The target is a DUF2635 domain-containing protein from Stenotrophomonas.

Target sequence: MNTAFLVPRKGLTVLQPRSAKNPTPVPLPAEGATVPLTSYWRRRLAVGDVVHSPPPKAAKTTITDKTGE

Starting antibody Fv, numbered sequentially along each chain: VH: QVQLLESGGKLVKPGGSLRLSCAASGFTFSSHAMIWIRQAPGKGLEWISYITHDGRAKIYADSLMGRFTISRDNAKNSLYLQMNSLRTEDTAVYYCARESLIEFSDGEVFRIIDHWGQGTLVTVSS VL: DIVMTQSPLSLPVTPGEPASISCRSSQSVLESNGYSLLEWYLQKPGQSPQLLIYLASNRFSGVPDRFSGSGSGTDFTLKISRVEAEDAGVYYCMQNYGSPDTFGGGTKVEIK

Backbone model:
């Protein structure tokens, strides 16, 4: 998909974009997050404010309910 | 002199595959994100795919995701588009284009498309 | 995808007269930093496209000052104050706010 898992460059606080529902910007977590590859994030990548990183290790196997409709 | 040269366009039958290449010169290729844009005969521009400077992130137009794959080889200064399951609607001139950054006085950085190749024609017809 | 709608589709213009081209986006392309991520491109006959305007109103290097862009959010306008013969071609708006980027359908400017 048009997303990437990104981590802030060491020692840098990178704010996530504000929105109408959340006008106070929230920092990108130091351990990273999956974000859409909008212009904002592509610009942060291009200047080295964020970098690609493997996502955190996968959680243990999750049961899914499946039965029933 | 910044130069982008597309190649590989030819006549292919529906359902076929084709790989386009774009040879870059005159700039540090590995510092720039790259874009494929196409134009069907007599029609408008369609942005189709994007790849970051290091090749680690890729974007596709919704209708084309899954059939086309963008890639780059920074050691060879080359951009590629692998096209599979071709349809007559894919008939177009395919342009490669370079992204550059513009820095504003407030420190913000913005993305533009500042150079385009001359295009290569792909015709999908039985 | 953000849909970009241009009008008119075709615009015949007498040399020396003004021209105005409209572009509307299906959702806002205004970033929280106050910049509208909207560009204008010109494709002259037989040529590859070239950048004219970025961030809705900023002329790219080498673009004559008869070109001006305005608007914010969803509604944008490109104006040519005095059209010259070399201005003939197809004008496209493009948003690069979202993912993917998308072009408008184009406005063909013809010199009468």
């Amino acid at each position: 998909m048009n997303t990437a898992f990104l981590v802030p460059r060491k020692g840098l606080t990178v704010l996530q974009p504000r929105s109408a529902k959340n006008p106070t910007p929230v920092p990108l977590p130091a351990e990273g997050a999956t974000v859409p590859l909008t212009s904002y994030w592509r610009r942060r990548l291009a200047v080295g404010d964020v970098v690609h990183s493997p996502p955190p290790k996968a959680a243990k196997t999750t049961i899914t309910d499946k039965t029933g409709e | 002199q910044v130069q982008l040269l597309e190649s590989g366009g030819k006549l292919v039958k529906p359902g076929g595959s084709l790989r386009l290449s774009c040879a870059a010169s005159g700039f540090t290729f590995s510092s720039h994100a790259m874009i494929w844009i196409r134009q069907a005969p007599g029609k408008g521009l369609e942005w189709i795919s994007y790849i970051t400077h290091d090749g680690r992130a890729k974007i596709y137009a919704d209708s084309l995701m899954g059939r086309f794959t963008i890639s780059r080889d920074n050691a060879k200064n080359s951009l590629y588009l692998q096209m599979n399951s071709l349809r007559t609607e894919d008939t177009a001139v395919y342009y490669c284009a370079r992204e550059s950054l513009i820095e504003f006085s407030d420190g913000e950085v913005f993305r533009i498309i500042d150079h385009w190749g001359q295009g290569t024609l792909v015709t999908v017809s039985s | 995808d953000i849909v970009m709608t241009q009008s008119p589709l075709s615009l015949p213009v007498t040399p020396g007269e003004p021209a105005s081209i409209s572009c509307r986006s299906s959702q806002s392309v205004l970033e929280s930093n106050g910049y509208s991520l909207l560009e204008w491109y010109l494709q002259k006959p037989g040529q590859s496209p070239q950048l004219l305007i970025y961030l809705a109103s900023n002329r790219f290097s080498g673009v004559p000052d008869r070109f001006s862009g305005s608007g914010s959010g969803t509604d944008f306008t490109l104006k040519i104050s005095r059209v010259e013969a070399e201005d003939a071609g197809v004008y496209y708006c493009m948003q690069n706010y979202g993912s993917p980027d998308t072009f408008g359908g184009g406005t063909k400017v013809e010199i009468k």

All structures and binding effects described here come from computation, not from measurement.

The first trial, light-chain G98K, is expected to give a much weaker binder than the starting design. The backbone of G98, in CDR-L3, hydrogen-bonds to target R42, whereas the variant has no reliable bound arrangement. Lysine may crowd this turn or bring unwelcome positive charge toward the arginine.

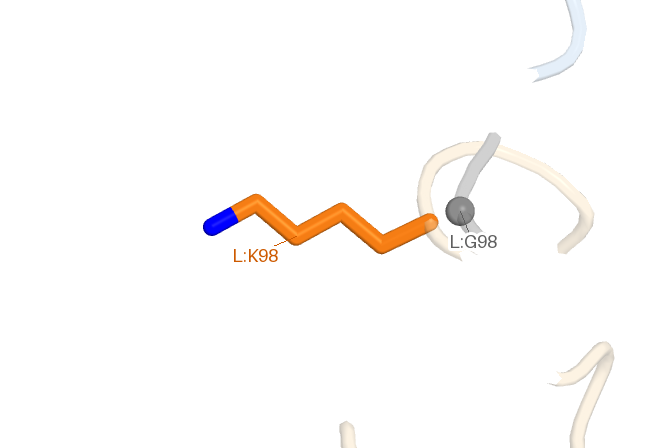
Light-chain G98K is overlaid on the earlier pose with no target residue near enough to draw; close-ups show old side chains in gray, new ones in orange and target residues in blue. In every panel, a dashed line is a polar contact in that particular model; only those that persist from model to model count as bonds in the text.

Heavy-chain R56T + light-chain S99T is also expected to be a far weaker binder. Originally, R56 in CDR-H2 rests against target H52, and S99 in CDR-L3 grazes target N2, L37, T38 and R42. The variant cannot be placed with confidence, and neither substitution can be singled out.

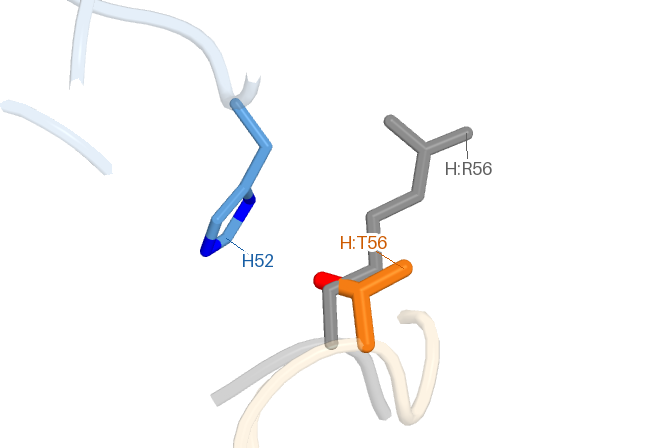
Heavy-chain R56T is overlaid on the earlier pose beside target H52.

With heavy-chain I112P, a much weaker binder is again expected. I112, in CDR-H3, makes no lasting target contact, yet its replacement leaves the binding mode uncertain. Proline restricts the backbone and removes an amide hydrogen, so it may distort the loop that presents the contacting residues just before it.

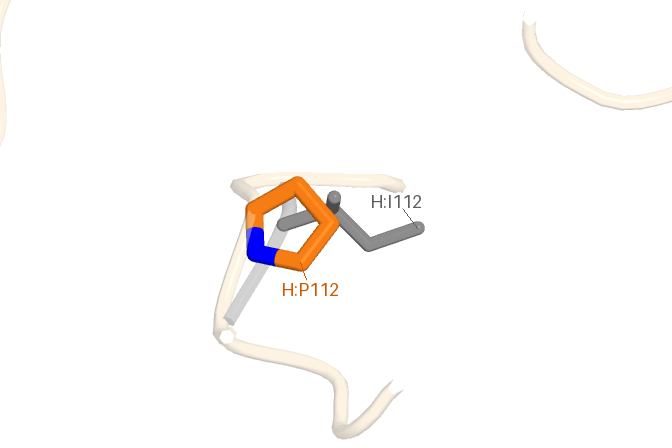
Heavy-chain I112P is overlaid on the earlier pose, with no target residue close enough to show.

Heavy-chain D54G + light-chain E31T is expected to make the antibody a far weaker binder. D54 only brushes target H52, but E31, in CDR-L1, forms a salt bridge with target R43. No dependable complex emerges for the variant. Losing that charge pair is a plausible cause, although glycine could also loosen CDR-H2. The starting design remains the incumbent.

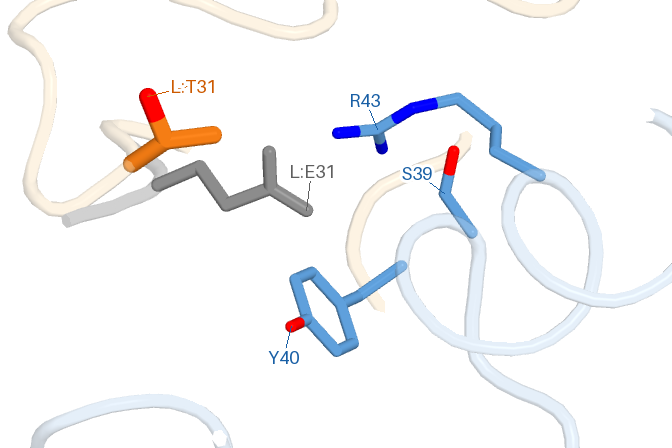
Light-chain E31T is overlaid on the earlier pose near target S39, Y40 and R43.

Heavy-chain A57V + R111L is expected to be a stronger binder. In CDR-H2, A57 touches only target L37, while valine reaches A4 and H52 as well. In CDR-H3, R111 hydrogen-bonds to target S39 but holds a positive charge close to R42. Leucine gives up the S39 contact and keeps the packing against R42 and R43.

Light-chain S99 gains a hydrogen bond to the target L37 backbone. Lost are the salt bridge from heavy-chain E108 to target R44 and the backbone bonds from light-chain Y97 and G98 to target S39 and R42. Better packing and less repulsion may outweigh these losses, though their shares are unknown. This variant becomes the incumbent.

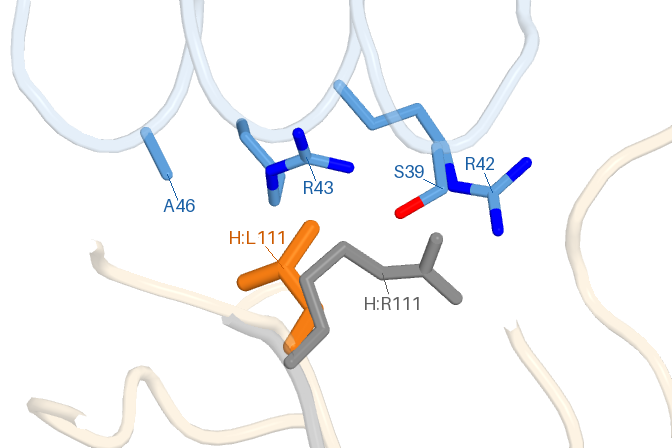
Heavy-chain R111L is shown with target S39, R42, R43 and A46.

A weaker binder is expected from heavy-chain Y50P + light-chain L37V. The Y50 ring in CDR-H2 lies against target R42, and proline keeps no steady contact. Light-chain L37 skims target S39 and R43, valine only S39. Light-chain N96 gains hydrogen bonds to target S39 and R42, while S99 loses its bond. Removing an aromatic face from beside the arginine may be the main cost.

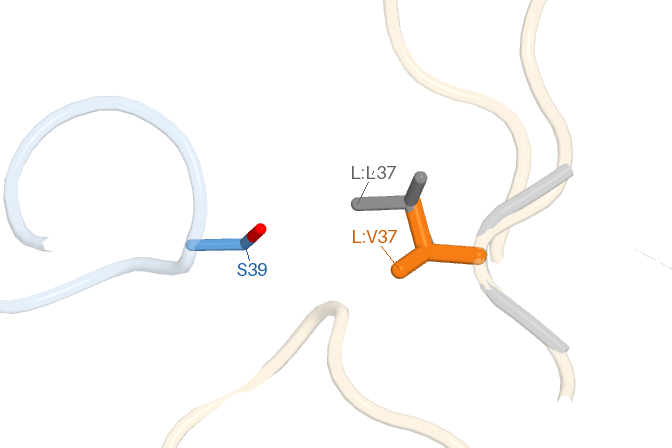
Light-chain L37V is shown near target S39, with the old binder overlaid on the new pose.

Light-chain S99T, now alone, is expected to be a much weaker binder than the incumbent. Serine and threonine both hydrogen-bond to the backbone of target L37, so that contact does not explain the result. The antibody does shift on the target, perhaps because the extra methyl group fits poorly in this version of the interface.

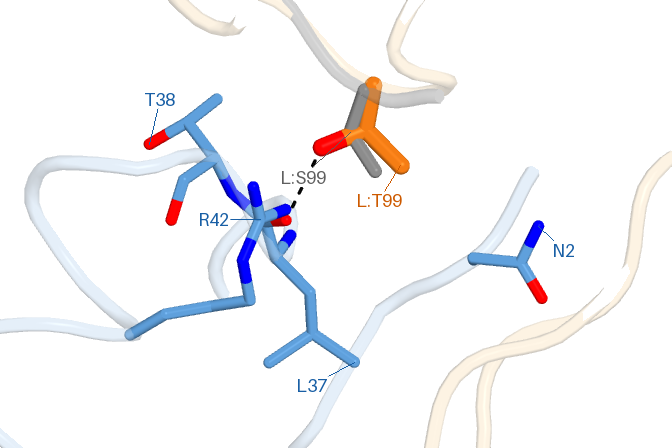
Light-chain S99T is shown with target N2, L37, T38 and R42, with the old binder overlaid on the new pose.

The next trial, heavy-chain E99D, yields what is expected to be a stronger binder. E99, at the base of CDR-H3, has only a marginal contact with target R42, and the shorter aspartate has no persistent one. Light-chain N96 now packs against target S39, and light-chain S99 loses its hydrogen bond to target L37. The contacts offer no clear explanation, and the benefit may be indirect. E99D joins the incumbent.

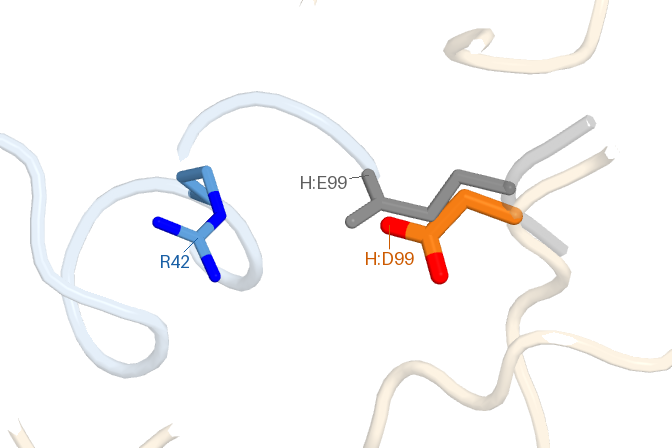
Heavy-chain E99D is shown with target R42.

On this new background, light-chain S99T is expected to be neither a stronger nor a weaker binder. Serine rests against target T38, whereas threonine touches N2 and hydrogen-bonds to the backbones of L37 and T38. The added bonds bring no advantage, and serine stays. Still, a substitution that was costly before heavy-chain E99D is now tolerated, so its effect depends on context.

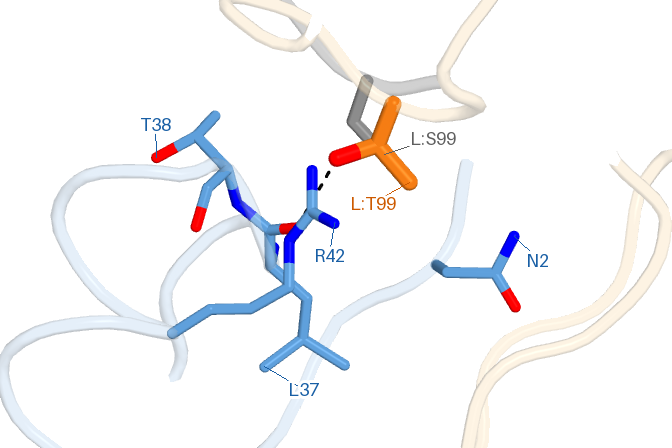
Light-chain S99T is shown among target N2, L37, T38 and R42.

Heavy-chain L111V + light-chain E31D is expected to be a far weaker binder. Leucine packs against target R42 and R43, but valine merely grazes R43 and A46. Aspartate preserves the salt bridge to R43. Light-chain N96, Y97 and G98 gain backbone hydrogen bonds, while N96 and S99 lose packing. Valine's short reach is a likely culprit, though the shorter acid may contribute.

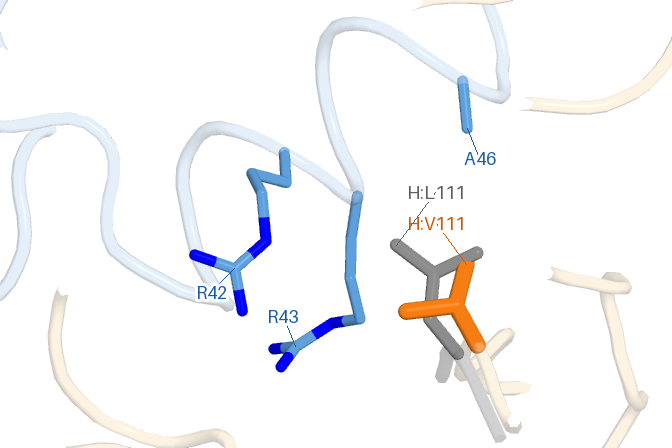
Heavy-chain L111V is shown with target R42, R43 and A46.

Trimming one carbon with heavy-chain I59V is expected to produce a weaker binder. Isoleucine, in CDR-H2, spans target N2, L37 and R42, and valine retains only the first two. This isolated substitution suggests that nonpolar contact with R42 matters here, as an arginine's long stem offers a useful packing surface.

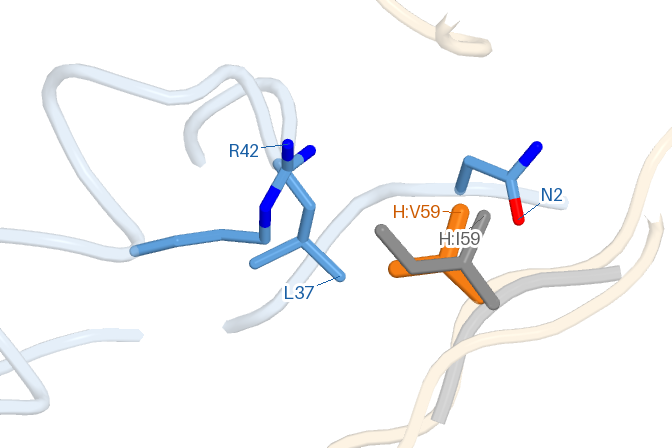
Heavy-chain I59V is shown with target N2, L37 and R42.

For heavy-chain L111W + light-chain D101E, the expectation is a much weaker binder. Tryptophan keeps leucine's contacts with target R42 and R43 and adds A46, while glutamate keeps the CDR-L3 salt bridge to R42. Heavy-chain L101 loses contact with target V47. So little is lost that the contacts hardly account for the drop, although either larger side chain might strain the fit.

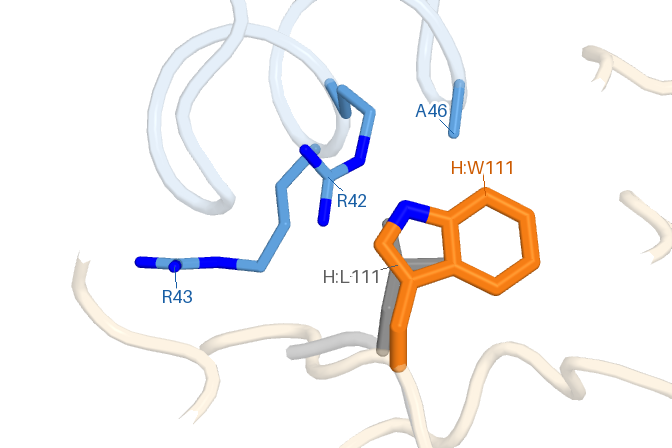
Heavy-chain L111W is shown with target R42, R43 and A46.

Heavy-chain R56T + F110Y is expected to be a stronger binder. In the incumbent, R56 only skims target H52, whereas threonine settles against it. Tyrosine, like phenylalanine, packs on target R43. Heavy-chain V57 and E108 gain packing against target A4 and R43, respectively, and light-chain G98 recovers its bond to R42. Heavy-chain L101 and V109 let go of target V47, and light-chain N96 of S39.

Shedding a positive charge near an arginine-rich surface may help, but the tyrosine could matter as much. Both substitutions enter the incumbent, so the earlier loss with R56T may have reflected its partner substitution or its background.

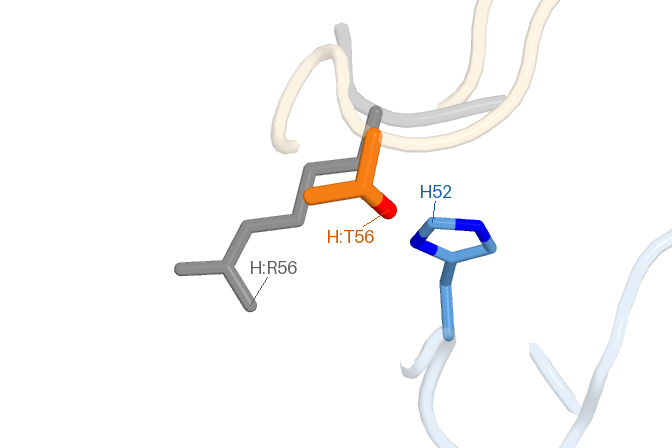
Heavy-chain R56T is shown against target H52.

Heavy-chain H53K + light-chain D101N is expected to be about as strong a binder as the incumbent. Histidine, in CDR-H2, brushes target L45, while lysine hydrogen-bonds to the A46 backbone. Asparagine turns the R42 salt bridge into a neutral hydrogen bond. Heavy-chain T52 gains packing on target L45, and light-chain N96 bonds to S39 and R42, possibly compensating for the lost charge. Neither substitution is kept.

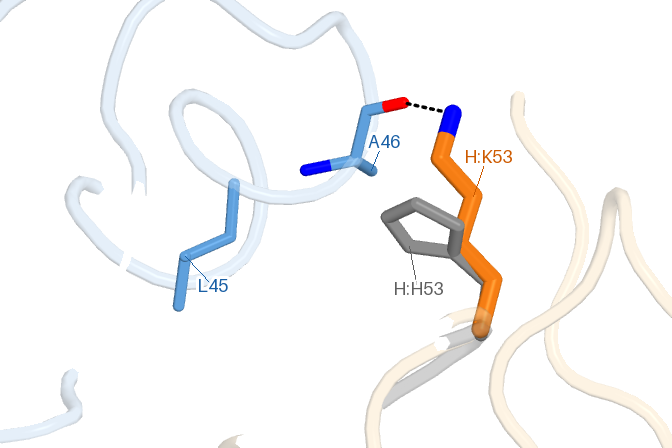
Heavy-chain H53K is shown beside target L45 and A46.

Heavy-chain H53K by itself is likewise expected to be an equally strong binder, and is not adopted. Lysine again trades a glancing contact with target L45 for a hydrogen bond to the A46 backbone, which may barely repay the cost of ordering a flexible side chain. By comparison with the previous trial, light-chain D101N also appears roughly neutral.

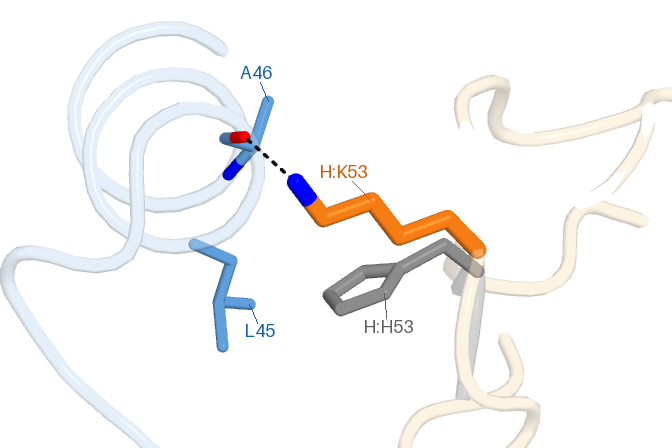
Heavy-chain H53K, made alone, is shown with target L45 and A46.

Heavy-chain Y110Q + light-chain D101Q is expected to be a weaker binder. Glutamine 110 still touches target R43 but lacks the aromatic face, and glutamine 101 packs against R42 without the salt bridge. Heavy-chain E108 loses its packing and salt bridge with target R43, and heavy-chain Y60 its backbone bond to N2. New hydrogen bonds from light-chain N96 to target R42 and from S99 to N2 apparently do not compensate.

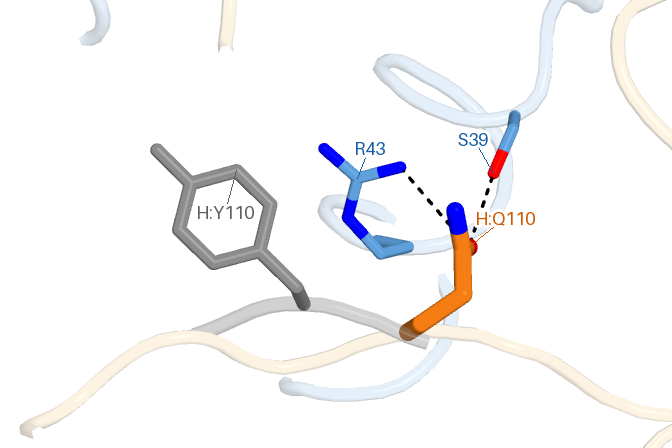
Heavy-chain Y110Q is shown with target S39 and R43.

Light-chain S99T + D101N is expected to leave the antibody no stronger or weaker a binder. Serine's faint contacts with target N2, L37 and T38 give way to packing on N2 and a hydrogen bond to the L37 backbone. Asparagine again hydrogen-bonds to R42 in place of the salt bridge, and light-chain N96 gains a backbone bond to target S39. The incumbent stands.

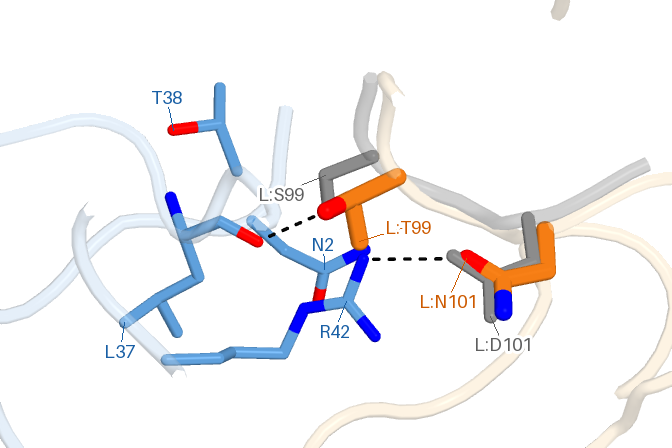
Light-chain S99T + D101N is shown with target N2, L37, T38 and R42.

The best design overall carries heavy-chain R56T + A57V + E99D + F110Y + R111L, with the light chain unchanged. Its interface is modelled with confidence, and it is expected to be a much stronger binder than the starting design.

Final sequence: VH: QVQLLESGGKLVKPGGSLRLSCAASGFTFSSHAMIWIRQAPGKGLEWISYITHDGTVKIYADSLMGRFTISRDNAKNSLYLQMNSLRTEDTAVYYCARDSLIEFSDGEVYLIIDHWGQGTLVTVSS VL: DIVMTQSPLSLPVTPGEPASISCRSSQSVLESNGYSLLEWYLQKPGQSPQLLIYLASNRFSGVPDRFSGSGSGTDFTLKISRVEAEDAGVYYCMQNYGSPDTFGGGTKVEIK

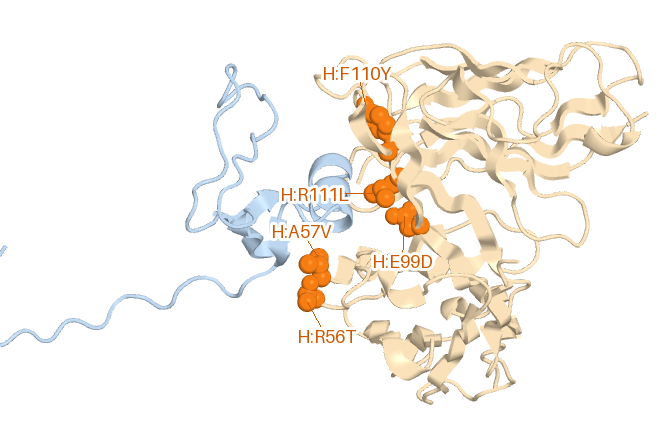
The final complex shows the target in pale blue, the binder in pale orange and the side chains that differ from the start as orange spheres.

The predictions favor a binder that surrounds the target's helical arginines with both packing and polar partners. At R42, these are aromatic heavy-chain Y50, aliphatic heavy-chain L111, the backbone of light-chain G98, and light-chain D101, where a hydrogen-bonding asparagine serves about equally well. At R43, they are L111 again, an aromatic ring at heavy-chain 110, the heavy-chain V109 backbone, and two glutamates, light-chain E31 and heavy-chain E108, the latter also pairing with R44.

Beside this site, the predictions favor compact, uncharged side chains in CDR-H2: T56 against target H52, V57 across A4, L37, L45 and H52, and isoleucine over valine at 59, although its R42 contact does not persist in the final model. Heavy-chain L101 covers target A46, backbone bonds from heavy-chain Y60 and light-chain Y97 hold target N2 and S39, and aspartate is preferred to glutamate at heavy-chain 99.

The predictions disfavor lysine at light-chain 98 and proline at heavy-chain 112. Paired substitutions also argue, less firmly, against arginine, valine or tryptophan at heavy-chain 111, against removing the rings at heavy-chain 50 and 110, and against altering light-chain E31. Extra hydrogen bonds from heavy-chain 53 or light-chain 99 bring no predicted gain, so close fit around the arginines appears to matter more than added polar contacts.